# Editing a minibinder against an archaeal THUMP domain-containing protein

The surface this binder covers, on an archaeal THUMP domain-containing protein, centers on a helix displaying a tryptophan and a leucine. A nearby phenylalanine extends this nonpolar patch, and charged side chains, mostly acidic, border it. The 84-residue minibinder meets it mainly through its third and fourth helices.

Target sequence: MTVLLVTCPVGREGDASLELEWALGNAKVKRTKWRGVLIVFTPLEKAEALKRIIEFETSAIFKITPLDVLVKSDRDEIINIGFELAKTKIKEGDSFAVRCRKRGNKIKSSKDIEIELGGKIKEELNAVVNLSNPKWTVVIEILGTKTGIGILMQEEFIKKDIHF

Starting binder: GDDDDDDDRYFTAERLEELARRIRRVQPSAKELARTMMKGADRLERASRSFRRRFFRSAHNIYGKELNPEAAEIFQEALREFRR

The predicted pose of the binder on its target:
């Protein structure tokens, strides 16, 4: 099961949902309480899902961010699970950055999460912080009571041109 | 010329739904595509011609290789109707 965070222009959630449903086939597209923000579930593997969306001539999608897991928006849970995921992918000497964005008020500080998780990865995995061009980005998307976490390479962040 | 004709039928949600049912009948393994076609038909009817044309071109690139010959012909009929 692949989970994607998808952004679209406000008011075009219906068009984006249609494009995603057809590109992915058996997919479930859910609107969030934040306009222009969708969560997508698909049985496709991540690489195939991204390939299909890239090849689809979309007109209503800004960005696609794959997520490895959805967890409760709890500071300690986010840091613990984020670290366990990082251990499976980030090797000694790899460069990384932690990027946390919050929507809603359940979590007090996205910056504190970036600092604490980043420090833990640096110290315990012997990885190297690189904020401008990391091999790995630890993405944390806090959406009210739920949070998505992904450990992604640069090519897995998809931006699409709306000006077709 | 440009006058409307009752026989000069273009894309409609009803037509897409009909084509989806035909695809499912001749290739039961394509039921997810057929469901997707039916689910999106109303929005596609209201979309601009250029949106539908790009949309179905992309869909053909993804699904064309998964369809048996009879289902592929039905899907090509949809593409021909929408590319005009």
């Amino acid at each position: 099961m692949t989970v994607l965070l998808v952004t679209c222009p406000v008011g075009r959630e219906g068009d984006a949902s249609l494009e995603l449903e057809w590109a992915l086939g058996n997919a479930k597209v859910k609107r969030t309480k934040w306009r222009g923000v969708l969560i997508v579930f698909t049985p496709l593997e991540k690489a195939e899902a991204l390939k299909r969306i890239i090849e689809f001539e979309t007109s209503a999608i800004f960005k696609i961010t794959p997520l490895d897991v959805l967890v409760k928006s709890d500071r300690d849970e986010i840091i613990n699970i984020g670290f366990e995921l990082a251990k499976t992918k980030i090797k000694e000497g790899d460069s990384f950055a932690v990027r946390c964005r919050k929507r809603g008020n359940k979590i007090k500080s996205s910056k504190d999460i970036e600092i604490e998780l980043g420090g833990k990865i640096k110290e315990e995995l012997n990885a190297v912080v690189n904020l401008s061009n990391p091999k790995w980005t630890v993405v944390i998307e806090i959406l009210g009571t739920k949070t998505g976490i992904g450990i992604l390479m640069q090519e897995e962040f998809i931006k699409k041109d709306i000006h077709f | 010329g440009d006058d409307d004709d009752d026989d000069d039928r273009y894309f409609t949600a009803e037509r897409l739904e009909e084509l989806a049912r035909r695809i499912r009948r001749v290739q039961p393994s394509a039921k997810e595509l057929a469901r997707t076609m039916m689910k999106g038909a109303d929005r596609l009817e209201r979309a601009s011609r250029s949106f539908r044309r790009r949309f179905f071109r992309s869909a053909h690139n993804i699904y064309g290789k998964e369809l048996n010959p009879e289902a592929a012909e039905i899907f090509q009929e949809a593409l021909r109707e929408f590319r005009r």

Every structure and every effect on binding described here is computed, not measured. Each candidate is made from the current lead, initially the starting binder, and its edits carry forward only if it ranks higher.

## A59M

Binder A59, in helix 4, rests against target W22. What happens when it grows into methionine?

The candidate ranks lower. M59 reaches target F56 as well as W22, but binder M37 loses W22, and binder L44 and F55 lose target L18. The longer side chain probably displaces its neighbors.

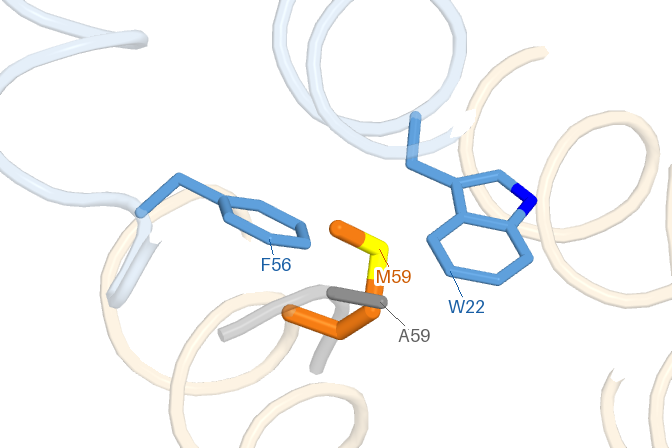
A59M beside target W22 and F56, with the old side chain gray, the new one orange and target residues blue. In every panel, a dashed line is a polar contact in that particular model; the description keeps to bonds found in a majority of the models.

## T36G

In helix 3, binder T36 touches target W22 and makes a backbone hydrogen bond with it. How does glycine fare here?

It is predicted to weaken binding greatly, and the binder cannot be reliably placed on the target. Glycine likely both removes packing and loosens the helix.

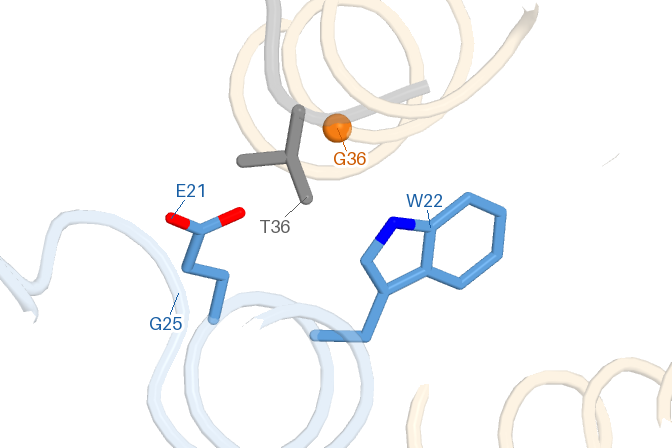
T36G with target E21, W22 and G25.

## K39Y

Binder K39, in helix 3, lies against target E21 and forms a salt bridge with it. What does tyrosine do?

The candidate ranks far lower, with no dependable model of the complex. A neutral ring cannot replace the charge pairing, which may explain the drop.

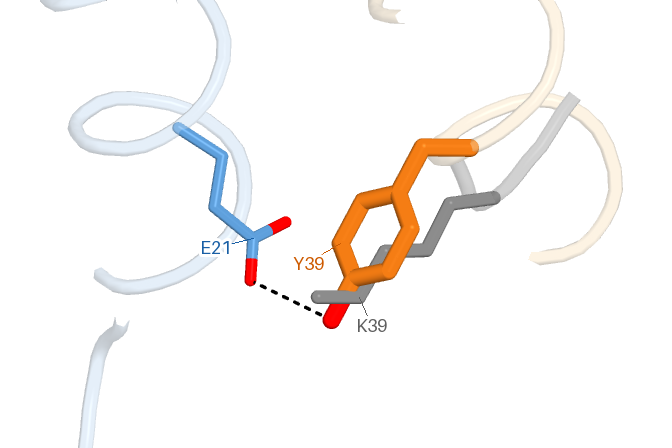
K39Y with target E21.

## M37V

Binder M37, also in helix 3, contacts target W22. How does valine compare?

Binding is predicted to weaken. V37 still meets W22, while the salt bridge between binder E66 and target R52 disappears. A short, branched residue may shift the helices, though the local contacts offer no clear explanation.

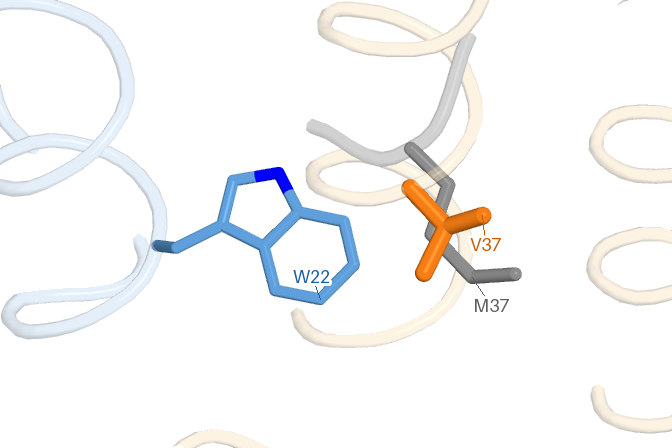
M37V with target W22.

## L44Q and S58L

Binder L44, in helix 3, covers target L18 and W22. Binder S58, in helix 4, touches target F56 and hydrogen-bonds to the backbone of target E57. What follows from making the first polar and the second nonpolar?

The pair ranks far lower, and no trustworthy bound arrangement emerges. Glutamine may suit the nonpolar patch poorly, and leucine lacks serine's hydroxyl, but their effects cannot be separated.

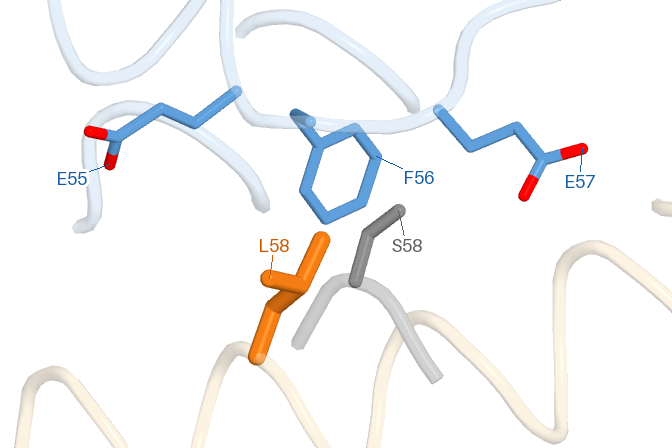
S58L with target E55, F56 and E57.

## D8S and F56L

Binder D8, in helix 1, has no lasting target contact, while binder F56, in helix 4, leans on target W22. What do serine and leucine change?

Together they are predicted to weaken binding. L56 keeps the W22 contact, but binder L44 loses target L18. The aromatic ring may have supported nearby packing, although D8S could also contribute.

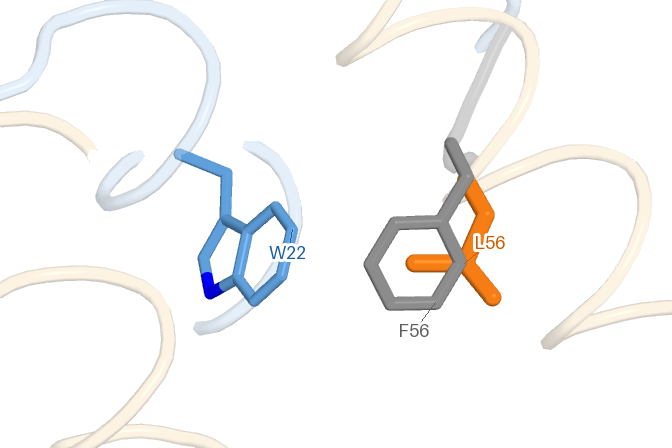
Binder F56L with target W22.

## F51H

Binder F51, in helix 4, sits against target L18 and E19. How does histidine's ring compare?

This candidate ranks lower. H51 only grazes target E19 and S59, and binder E66 loses its salt bridge to target R52. The smaller, more polar ring seems a poorer cover for L18.

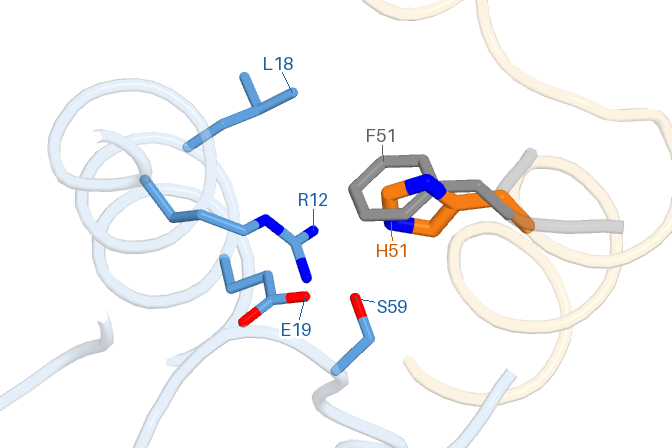
F51H with target R12, L18, E19 and S59.

## A59L and E66L

In helix 4, binder A59 touches target W22 and binder E66 pairs with target R52. What if both become leucine?

Predicted binding weakens sharply, and the binder's placement becomes uncertain. Crowding at position 59, removal of the salt bridge, or both could be responsible.

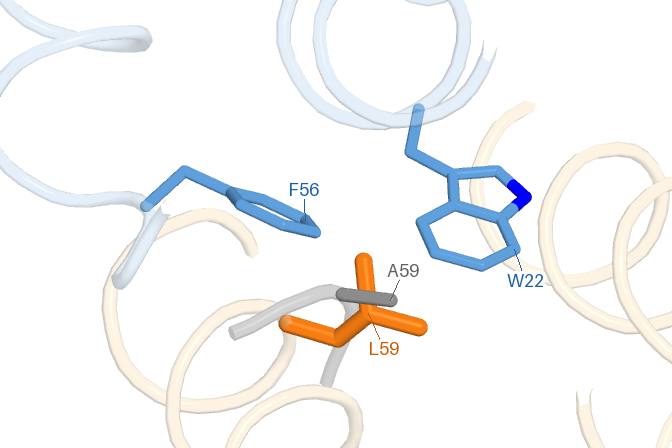
A59L with target W22 and F56.

## F51I

Binder F51 still meets target L18 and E19 in the current lead. What does nonpolar, branched isoleucine do in its place?

It ranks far lower and yields no reliable complex. Hydrophobicity alone appears insufficient, so the reach and flat shape of phenylalanine probably matter.

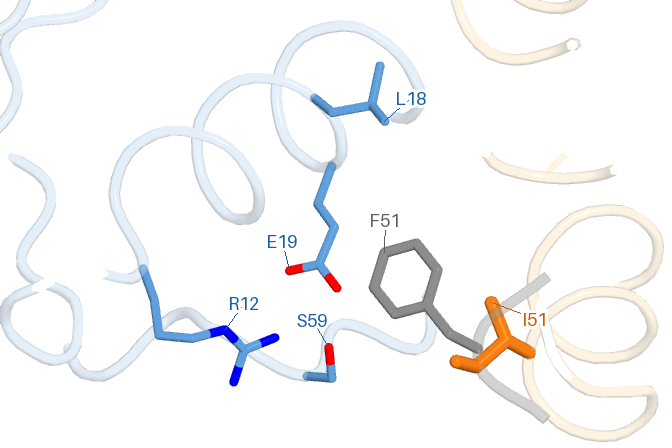
F51I with target R12, L18, E19 and S59.

## T36N

Binder T36 engages target W22 through packing and a backbone hydrogen bond. How does asparagine fare?

The edit is predicted to strengthen binding, and this candidate becomes the current lead. N36 keeps those interactions, touches target E21, and hydrogen-bonds to the backbone of target E21 and G25. Binder L33 and F75 also reach W22. The amide likely suits the exposed backbone near the end of the target helix, to which glycine offers no side chain.

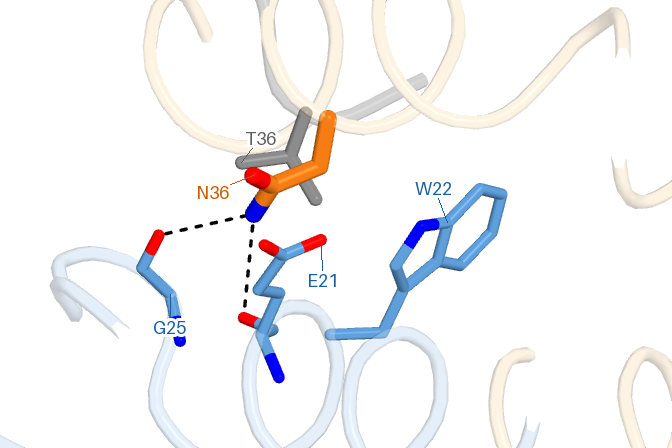
T36N with target E21, W22 and G25.

## G40T

Binder G40, in helix 3, only brushes target L18. What comes of putting threonine there?

The candidate ranks higher and takes over as the current lead. T40 nestles against L18 and hydrogen-bonds to target W22. Binder R43 gains a salt bridge to target E21, although binder N36 gives up some contacts. Threonine plausibly fills a gap, offering a methyl group to the leucine and a hydroxyl to the tryptophan.

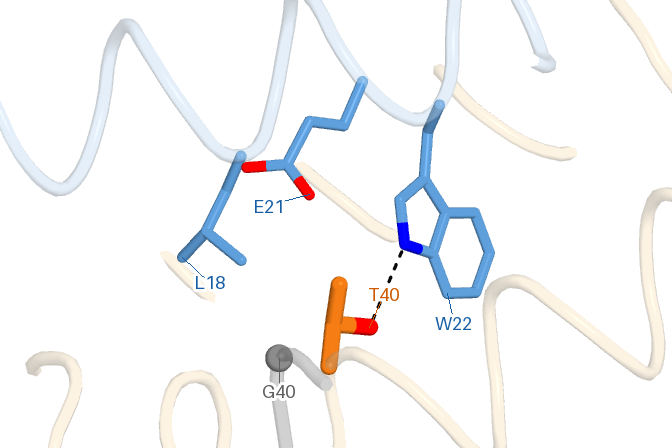
G40T with target L18, E21 and W22.

## A59P and I62L

Binder A59 now touches target W22 and F56, and binder I62, further along helix 4, touches target R52, E55 and F56. How do proline and leucine fare together?

They are predicted to strengthen binding, and both join the current lead. P59 keeps alanine's partners, while L62 contacts target A23 and R52. Binder L16 reaches W22 as binder L33 and N36 leave it, and binder R54 hydrogen-bonds to the backbone of target T58. Compact proline may fit where longer side chains crowd, but neither edit can be credited alone.

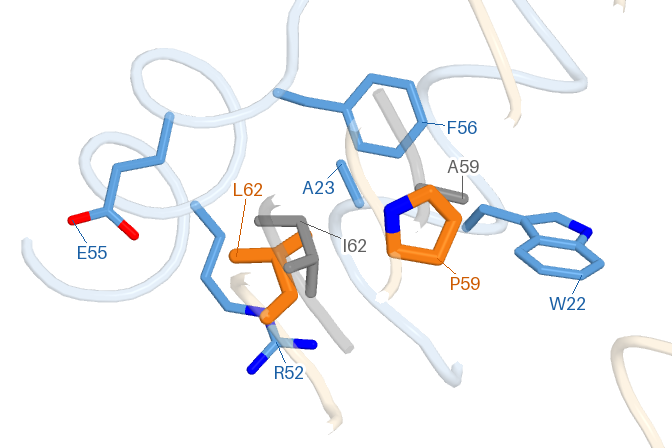
I62L and A59P with target W22, A23, R52, E55 and F56.

## G1S and F55Y

Binder G1, in the terminal loop, makes no persistent target contact. Binder F55, in helix 4, sits among target L18, E19, W22 and F56. What do serine and tyrosine bring?

The candidate ranks far lower. S1 still has no steady partner, and Y55 gains a hydrogen bond to W22 but loses E19. Burying the hydroxyl may cost more than that bond returns, though this pair does not isolate the cause.

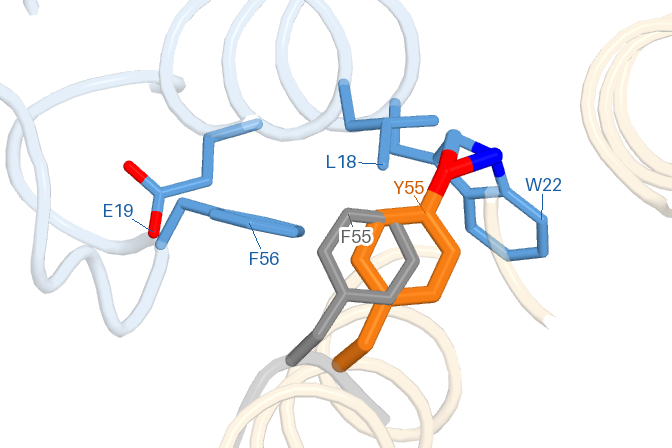
F55Y with target L18, E19, W22 and F56.

## F51Y

In the current lead, binder F51 contacts target D15, L18 and E19. What does adding a hydroxyl do?

A large weakening of binding is predicted. Y51 hydrogen-bonds to E19 and the backbone of D15 but leaves L18, and binder R43 loses its salt bridge to target E21. As with histidine, polarity seems a poor trade for covering L18.

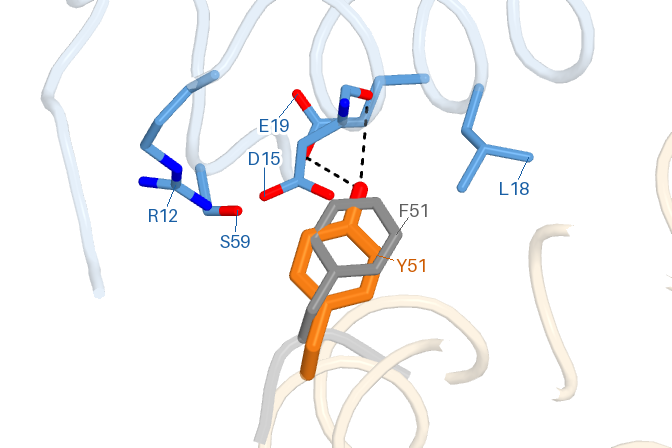
F51Y with target R12, D15, L18, E19 and S59.

## F75L

Binder F75, in helix 5, makes glancing contact with target W22. How does leucine compare?

The ranking is essentially unchanged, so the current lead stays. L75 has no regular target contact, and binder P59 loses target F56. Position 75 appears peripheral to the interface.

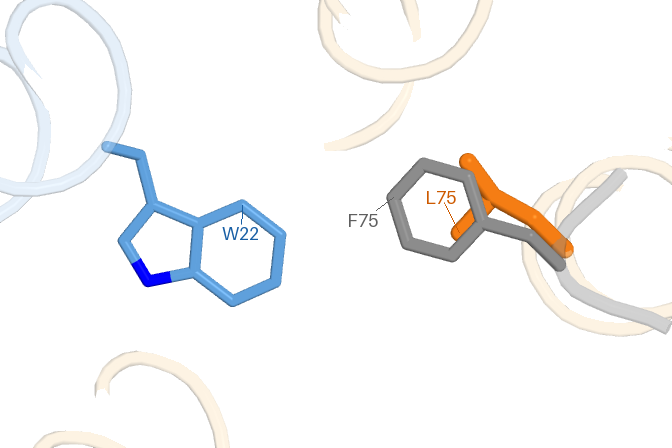
F75L with target W22.

## F55Y

Binder F55 lies against target L18, E19, W22 and F56. What happens when tyrosine is the only edit?

It is predicted to weaken binding greatly, so the earlier drop does not require G1S. Y55 retains W22 and F56 but loses L18 and E19, and binder R54 loses its hydrogen bonds to the backbone of target E57 and T58. This site probably cannot accept a hydroxyl without rearranging.

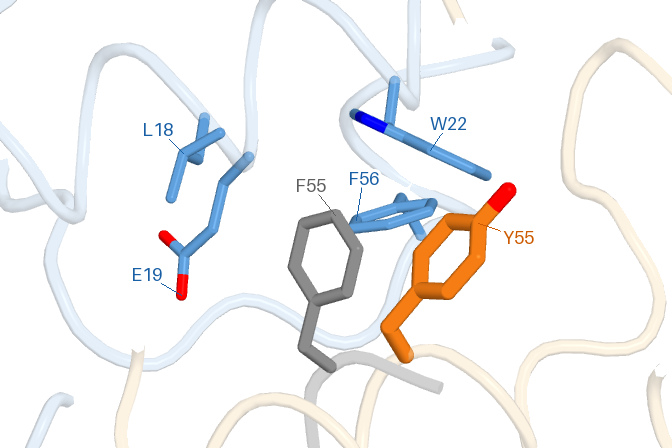
F55Y with target L18, E19, W22 and F56.

## The design with T36N, G40T, A59P and I62L

The best design overall carries these four edits and ranks far higher than the start, with a confidently predicted interface.

Final binder: GDDDDDDDRYFTAERLEELARRIRRVQPSAKELARNMMKTADRLERASRSFRRRFFRSPHNLYGKELNPEAAEIFQEALREFRR

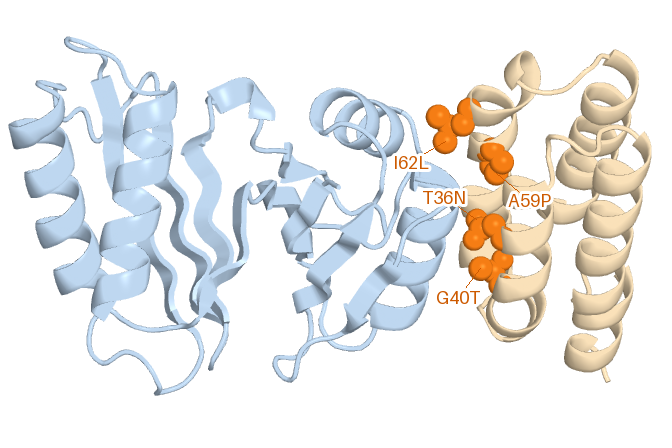
The whole final complex, with the target pale blue, the binder pale orange and side chains that differ from the start as orange spheres.

The predictions favor a close nonpolar fit around target L18, W22 and F56. On the binder, that means phenylalanine at 51 and 55, supported by M37, L44 and F56. Position 59 appears to need a compact residue, and proline there does well alongside leucine at 62.

Polar groups are favored at particular sites: binder N36 against the target backbone, and binder T40 beside target L18 and W22. Around the rim, the best model pairs binder K39 and R43 with target E21, binder R57 with target E57, and binder E66 with target R52, while binder R54 and S58 hydrogen-bond to the backbone of a target loop.

The predictions disfavor glycine at binder position 36, valine at 37, tyrosine at 39, long side chains at 59, and every replacement tried at 51 and 55, even those that add hydrogen bonds.